# Shaping a minibinder against a SocA-like Panacea domain

A tyrosine on a loop marks this site, with the aromatic and basic side chains of nearby helices around it. It belongs to our target, an antitoxin SocA-like Panacea domain-containing protein from Alphaproteobacteria. Every structure and binding effect described here is computed, not measured.

Target: MPLDFQPNLPKIVELLLYLAHRKPGADKYQAVKFFYLADREHLARYGRPITSERYFALTYGPVASTAKDLLERNAYVMRAAGIDDLPFELAEKARGGPERRPIVVLGTPKRDVDLDLFSRSDLRVFDEILAKYGDYNFDQLFKLTHNHEAYKRAWNGRGSANRAPMKYEEMIEDKHAREAIVVDVGQVASHL

Starting binder, 63 residues: MKGLTKEELKEEVKEELEKSDDPDDPDIVYDELEKNPSKEFLIMILEALLGNDDDEEEERRRR

Here is the predicted structure of the unmutated complex.
Amino acid sequence: MPLDFQPNLPKIVELLLYLAHRKPGADKYQAVKFFYLADREHLARYGRPITSERYFALTYGPVASTAKDLLERNAYVMRAAGIDDLPFELAEKARGGPERRPIVVLGTPKRDVDLDLFSRSDLRVFDEILAKYGDYNFDQLFKLTHNHEAYKRAWNGRGSANRAPMKYEEMIEDKHAREAIVVDVGQVASHL
Amino acid sequence: MKGLTKEELKEEVKEELEKSDDPDDPDIVYDELEKNPSKEFLIMILEALLGNDDDEEEERRRR
């Protein structure tokens, strides 16, 4: 893998907290797509992702796997991140369907964001993503992300699996820009 | 799928969700089904849940 970034667990937790401050009521589906869109944009513009998250192509689009696991309170991921609980509440929004499963949303933050974990470009790009896509519903985010090369290549190559790892270099769709970033960053990506 | 009504497509999506071991979160799809989704959306979701048919159609079209 030419761009083999390693997940930055403290940044992932903190970016979820930032999201809880900026877009209370975002659901888990939106959260994992906002992470993807922001990391994709930051990589294309600046040659590195914000979080270095591990992305998988799943049925409904790209998924920030660590962020998803944290929102589901996965014990191994929470322990690896060094937290006993999330720094924000999870809330539920009403649903009327026959399944009656609640839709989990990000609720009240429990503390202020440690802004020292982020560069100015990290938060600028994330804020731009929220400004542009923050009010997109499931249908809009699904259609948007299913058209991305990185998603289509991973999903179409999954064989019989129901998920496949996405490649960061494929998130840079301009092939000239992709080659330039891979040459400049590929040997050090795992240390970022 | 082209010959199915919107209500038939909703029922197919529900059946696939109930059968599925899919690791992606089904709750958001159930919520969308209650919002009077378009036929296009239902076809997209059903094709995504079935998987193999989408791969075969995409491959044929690229030739």
């Amino acid at each position: 893998m030419p761009l083999d970034f390693q997940p930055n667990l403290p940044k992932i937790v903190e970016l979820l907290l930032y999201l809880a401050h900026r877009k209370p009521g975002a659901d888990k589906y939106q959260a994992v797509k906002f992470f993807y869109l922001a990391d994709r944009e930051h990589l294309a513009r600046y040659g590195r992702p914000i979080t270095s998250e591990r992305y998988f192509a799943l049925t409904y689009g790209p998924v920030a796997s660590t962020a998803k696991d944290l929102l589901e309170r996965n014990a191994y991921v929470m322990r690896a991140a060094g937290i006993d609980d999330l720094p924000f509440e999870l809330a539920e929004k009403a649903r009327g369907g026959p399944e009656r499963r609640p839709i989990v949303v990000l609720g009240t933050p429990k503390r202020d964001v440690d802004l020292d974990l982020f560069s100015r470009s990290d938060l600028r790009v994330f804020d731009e993503i929220l400004a542009k896509y923050g009010d997109y519903n499931f249908d809009q985010l699904f259609k948007l992300t299913h058209n991305h090369e990185a998603y289509k290549r991973a999903w179409n190559g999954r064989g019989s699996a129901n998920r496949a790892p996405m490649k960061y270099e494929e998130m840079i769709e301009d092939k000239h820009a992709r080659e330039a970033i891979v040459v400049d960053v590929g040997q050090v990506a795992s240390h970022l | 799928m082209k010959g199915l009504t919107k209500e038939e497509l909703k029922e197919e999506v529900k059946e696939e969700l109930e059968k599925s071991d899919d690791p992606d979160d089904p709750d958001i799809v159930y919520d969308e089904l209650e919002k009077n989704p378009s036929k296009e959306f239902l076809i997209m979701i059903l094709e995504a849940l079935l998987g193999n048919d989408d791969d075969e159609e995409e491959e044929r079209r690229r030739r």

At the start, the binder's second and third helices lie against that tyrosine, Tyr60, and the target's Phe138 and Phe142. Each mutant is made from the best design so far and compared with it.

## Asp24Leu + Glu34His

Is Asp24Leu + Glu34His expected to keep, gain or lose binding? It is likely to lose binding. The binder's loop residue Asp24 originally hydrogen-bonds to the backbone of target Thr59 and Tyr60, while Glu34, in the second helix, rests on target Gly97. The mutant cannot be placed reliably. Leucine's side chain cannot form hydrogen bonds, which may matter, but either mutation could be responsible.

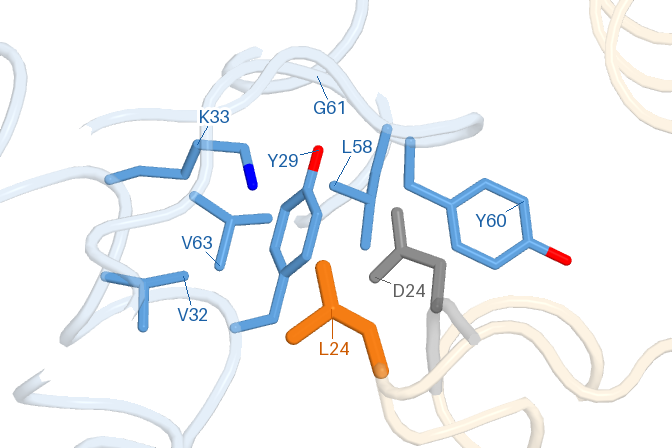
Asp24Leu near target Leu58 and Tyr60, with the old side chain gray, the new one orange and target residues blue. Each close-up shows one of several predicted models, with close polar atoms joined by dashes; the description keeps to bonds found in a majority of the models.

## Asp25Phe + Pro26Asn

Is Asp25Phe + Pro26Asn an upgrade? Yes, a predicted upgrade, and both mutations stay. In the binder's loop, Asp25 gives up a salt bridge to target Lys28, and Phe25 nestles against Lys28, Tyr29, Tyr60 and Lys68. Tyrosine rings and lysine's hydrocarbon stems plausibly suit an aromatic partner. At the start of the second helix, Asn26 hydrogen-bonds to target Tyr60, which proline only grazed. Binder Asp24 also trades its backbone bonds for a salt bridge to target Lys68.

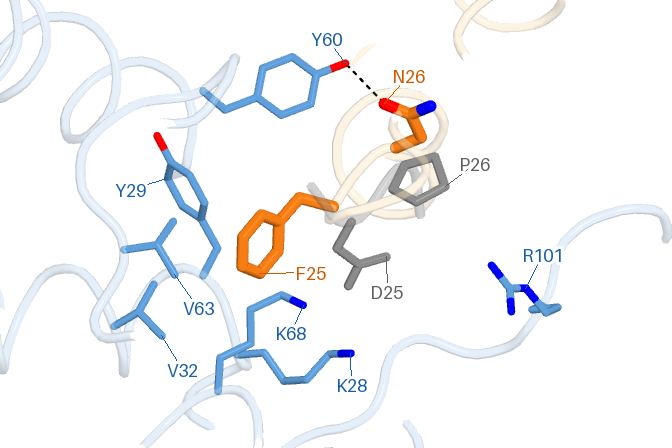
Asp25Phe + Pro26Asn among target Lys28, Tyr29, Tyr60 and Lys68.

## Phe25Ala + Met44Leu

Is Phe25Ala + Met44Leu predicted to bind more strongly? No, it appears to bind more weakly, and no dependable pose emerges. Alanine removes the ring just installed, while leucine replaces a flexible third-helix methionine lying on target Phe142 and Lys143. The missing ring is a natural suspect, though the effects cannot be separated.

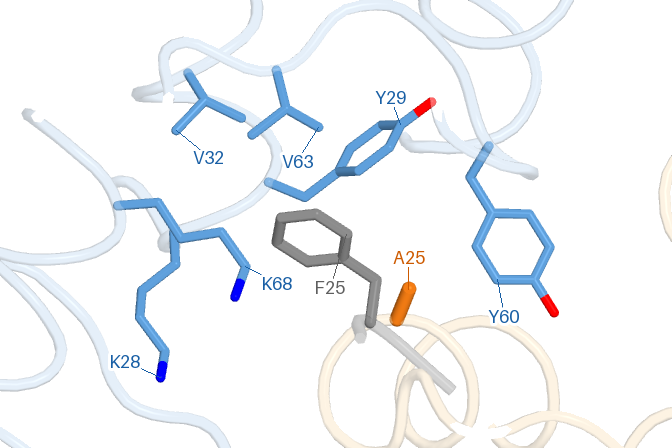
Phe25Ala beside target Lys28, Tyr29, Tyr60 and Lys68.

## Pro23Leu + Asp27Glu

Would Pro23Leu + Asp27Glu be a step backward? No, it is a predicted step forward, and we keep both. In the second helix, binder Asp27 pairs with target Arg101. The longer Glu27 still lies against Arg101 but forms salt bridges with Arg95 and Arg100, so reach may help among these arginines. Leu23, replacing a loop proline with no steady partner, only brushes Arg101.

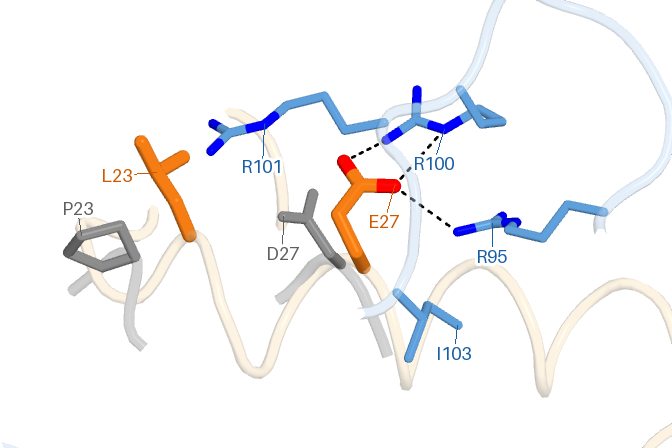
Pro23Leu + Asp27Glu near target Arg95, Arg100 and Arg101.

## Ser38Leu + Glu40Asp

Should we expect Ser38Leu + Glu40Asp to keep, gain or lose binding? It is likely to lose binding. Binder Glu40, in the third helix, forms a salt bridge with target Lys143. Aspartate loses that contact, presumably because it is too short. In the preceding loop, Ser38 skims target Asp139, whereas leucine finds no lasting partner.

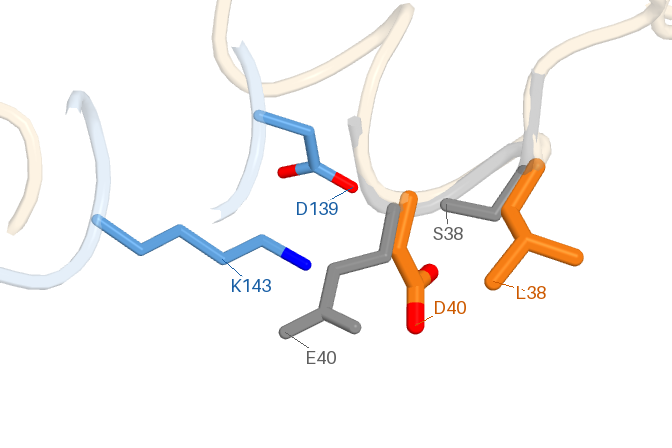
Ser38Leu + Glu40Asp near target Asp139 and Lys143.

## Asp21Val

Is Asp21Val an upgrade? No, the prediction is more of a sidegrade, so it is not kept. Neither side chain at this loop position holds on to the target. A new hydrogen bond from binder Asn52 to target Thr59 brings no evident benefit.

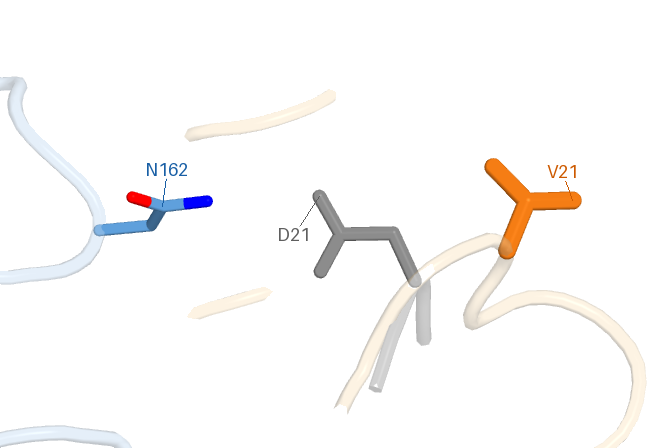
Asp21Val with target Asn162.

## Met44Ile + Ala48Leu

Is Met44Ile + Ala48Leu predicted to bind more strongly? No, it appears comparable, and we keep neither. Along the binder's third helix, Ile44 retains target Phe142 but loses methionine's contact with Lys143. Leu48 presses on Phe142, which alanine hardly reached. The loss and gain may cancel.

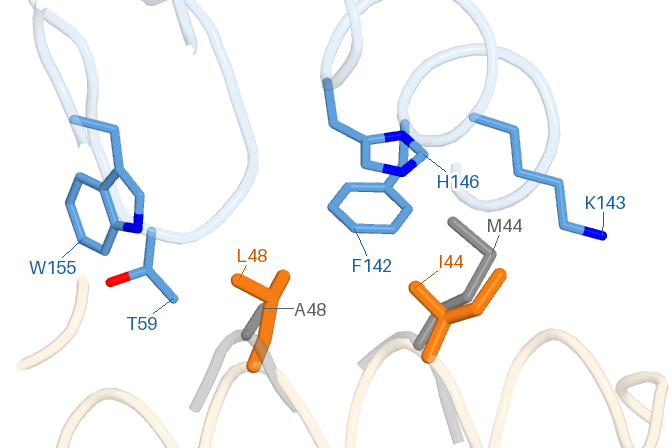
Met44Ile + Ala48Leu beside target Phe142 and Lys143.

## Glu40Tyr + Leu49Trp

Would Glu40Tyr + Leu49Trp be a step backward? Yes, predicted binding worsens. Uncharged Tyr40 forfeits the salt bridge to target Lys143. Further along the third helix, Trp49 keeps leucine's contact with target Tyr60 and adds hydrogen bonds to Thr59 and Arg158, but binder Ile45 loses Tyr60. The missing charge, crowding by the large ring, or both could outweigh the gains.

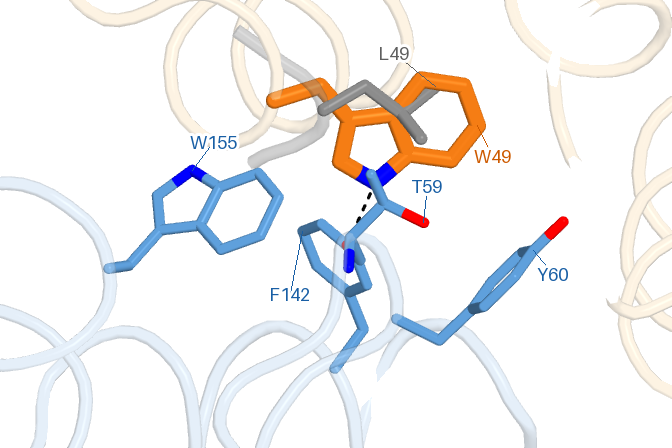
Leu49Trp near target Thr59 and Tyr60, with the old binder laid onto the new pose.

## Asp24Glu + Phe41Arg

What is expected of Asp24Glu + Phe41Arg: binding kept, gained or lost? Likely lost, by a large margin, with no trustworthy pose. Before the change, binder Asp24 pairs with target Lys28 but sits near the like-charged Glu72, and a longer acid might aggravate that repulsion. Binder Phe41, in the third helix, lies on target Phe138 and Asp139, and arginine may fit poorly against that ring despite the neighboring acid.

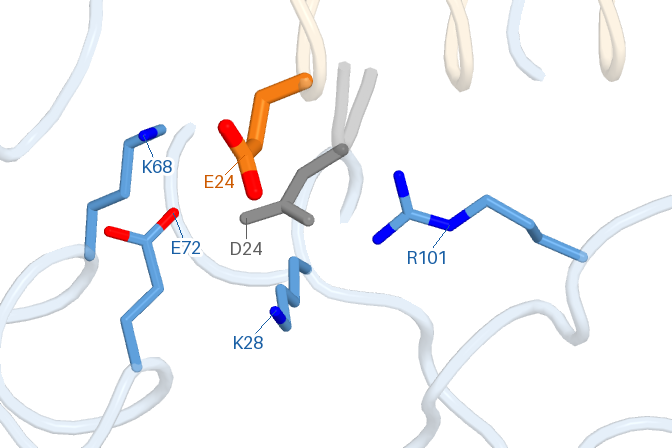
Asp24Glu near target Lys28, Lys68 and Glu72, with the mutant laid onto the earlier design's pose.

## Met44Ile + Gly51Gln

Is Met44Ile + Gly51Gln an upgrade? No, a predicted downgrade. Binder Ile44 again keeps target Phe142 and loses Lys143, this time without Leu48 alongside. Gln51 only grazes target Trp155 and Arg158, adding little to glycine's faint contact with Arg158. Removing a loop glycine could also strain the backbone.

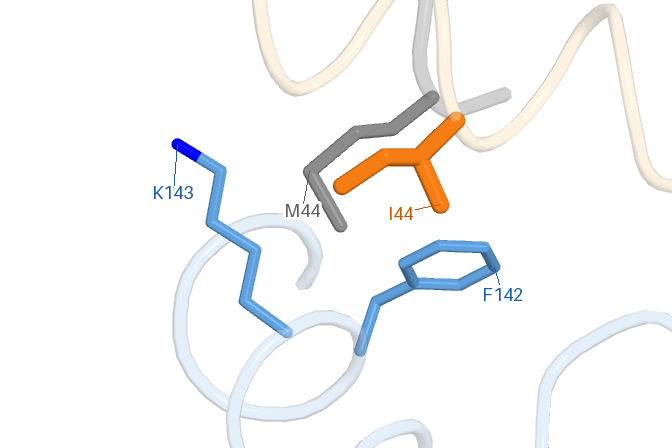
Met44Ile beside target Phe142 and Lys143.

## Phe25Trp + Asp55Tyr

Is Phe25Trp + Asp55Tyr predicted to bind more strongly? No, it appears weaker. Binder Trp25 meets the same target residues as phenylalanine, and position 55, in the fourth helix, has no steady partner before or after. Binder Ile28 slips off target Asp27, but the contacts do little to explain the decline.

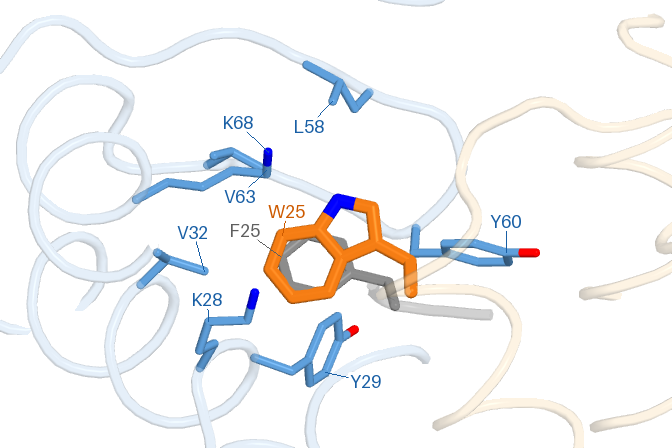
Phe25Trp among target Lys28, Tyr29, Tyr60 and Lys68.

## Ile28Gln

Would Ile28Gln be a step backward? No, it is computed as a step forward, and it stays. In the binder's second helix, isoleucine touches target Asp27, Ile103 and Phe138. Glutamine keeps Phe138 and exchanges the others for Tyr29, while binder Asp24 gains a salt bridge to target Arg163. A slim chain with a polar tip may better suit this partly polar patch.

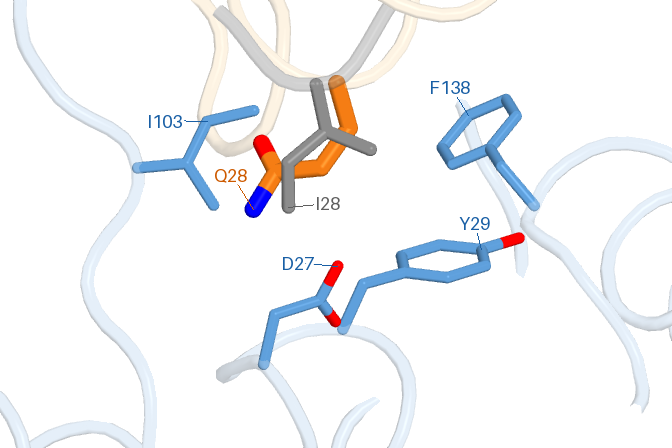
Ile28Gln among target Asp27, Tyr29, Ile103 and Phe138.

## Leu17Ile + Phe41Met

Do we expect Leu17Ile + Phe41Met to keep, gain or lose binding? It is likely to lose binding. Position 17, in the binder's first helix, skims target Tyr60 either way. Met41 retains target Asp139 and Phe142 but loses phenylalanine's contact with Phe138. Ring-to-ring packing may matter here, although Ile17 could also disturb the binder's fold.

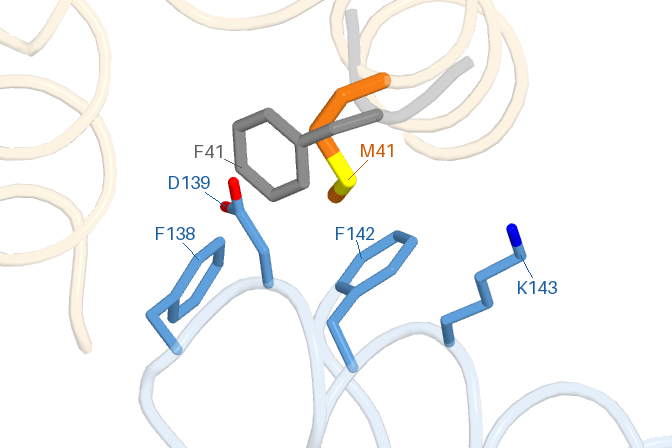
Phe41Met near target Phe138, Asp139 and Phe142.

## Lys14Thr + Asp21Asn

Is Lys14Thr + Asp21Asn an upgrade? Yes, a predicted upgrade, and both are carried forward. Position 14, in the binder's first helix, stays clear of the target, and Asn21 brushes target Arg101 just as aspartate does in the best design so far. These contacts do not explain the gain. Indirect effects may contribute: binder Gln28 now hydrogen-bonds to target Asp27, and the backbone of binder Leu23 to target Arg101.

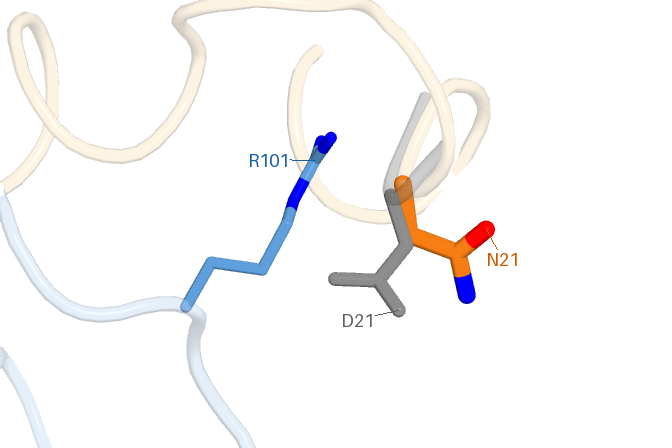
Asp21Asn near target Arg101.

## Gln28Phe + Phe41Lys

Is Gln28Phe + Phe41Lys predicted to bind more strongly? No, it appears far weaker, and its position on the target is uncertain. Phenylalanine cannot reproduce binder Gln28's hydrogen bond to target Asp27, and Lys41 replaces the ring resting on target Phe138 with a charged chain. Either could be costly, though both mutants with a positive charge at 41 fare very poorly.

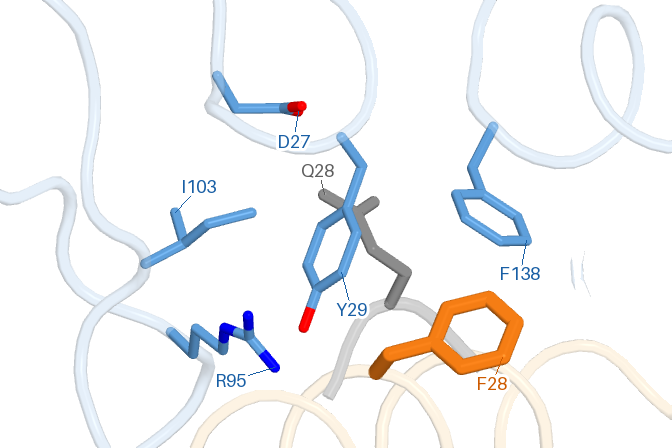
Gln28Phe near target Asp27, Tyr29 and Phe138.

## What this target wants

The best design carries Lys14Thr + Asp21Asn + Pro23Leu + Asp25Phe + Pro26Asn + Asp27Glu + Ile28Gln. It is predicted to bind far better than the start, with a confidently modelled interface.

Final binder: MKGLTKEELKEEVTEELEKSNDLDFNEQVYDELEKNPSKEFLIMILEALLGNDDDEEEERRRR

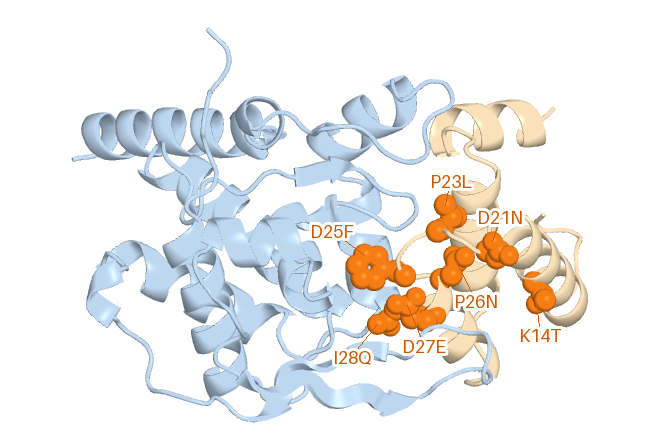
The final complex, with the target pale blue, the binder pale orange and side chains that differ from the start as orange spheres.

The predictions favor a hydrophobic center. Binder Phe25 sits among target Lys28, Tyr29, Tyr60 and Lys68, while binder Val29, Phe41, Met44, Ile45 and Leu49 cover target Tyr60, Phe138 and Phe142.

Around that center, they favor polar side chains of suitable length: binder Asn26 for target Tyr60, Gln28 for target Asp27, Asp24 for the nearby lysines, Glu27 for the arginine cluster and Glu40 for Lys143.

They discourage replacing Phe41, especially with a positive residue, shortening or neutralizing Glu40, altering Asp24, and shrinking or enlarging Phe25. These warnings all come from paired mutations, so each is an inference about one position within a combined change.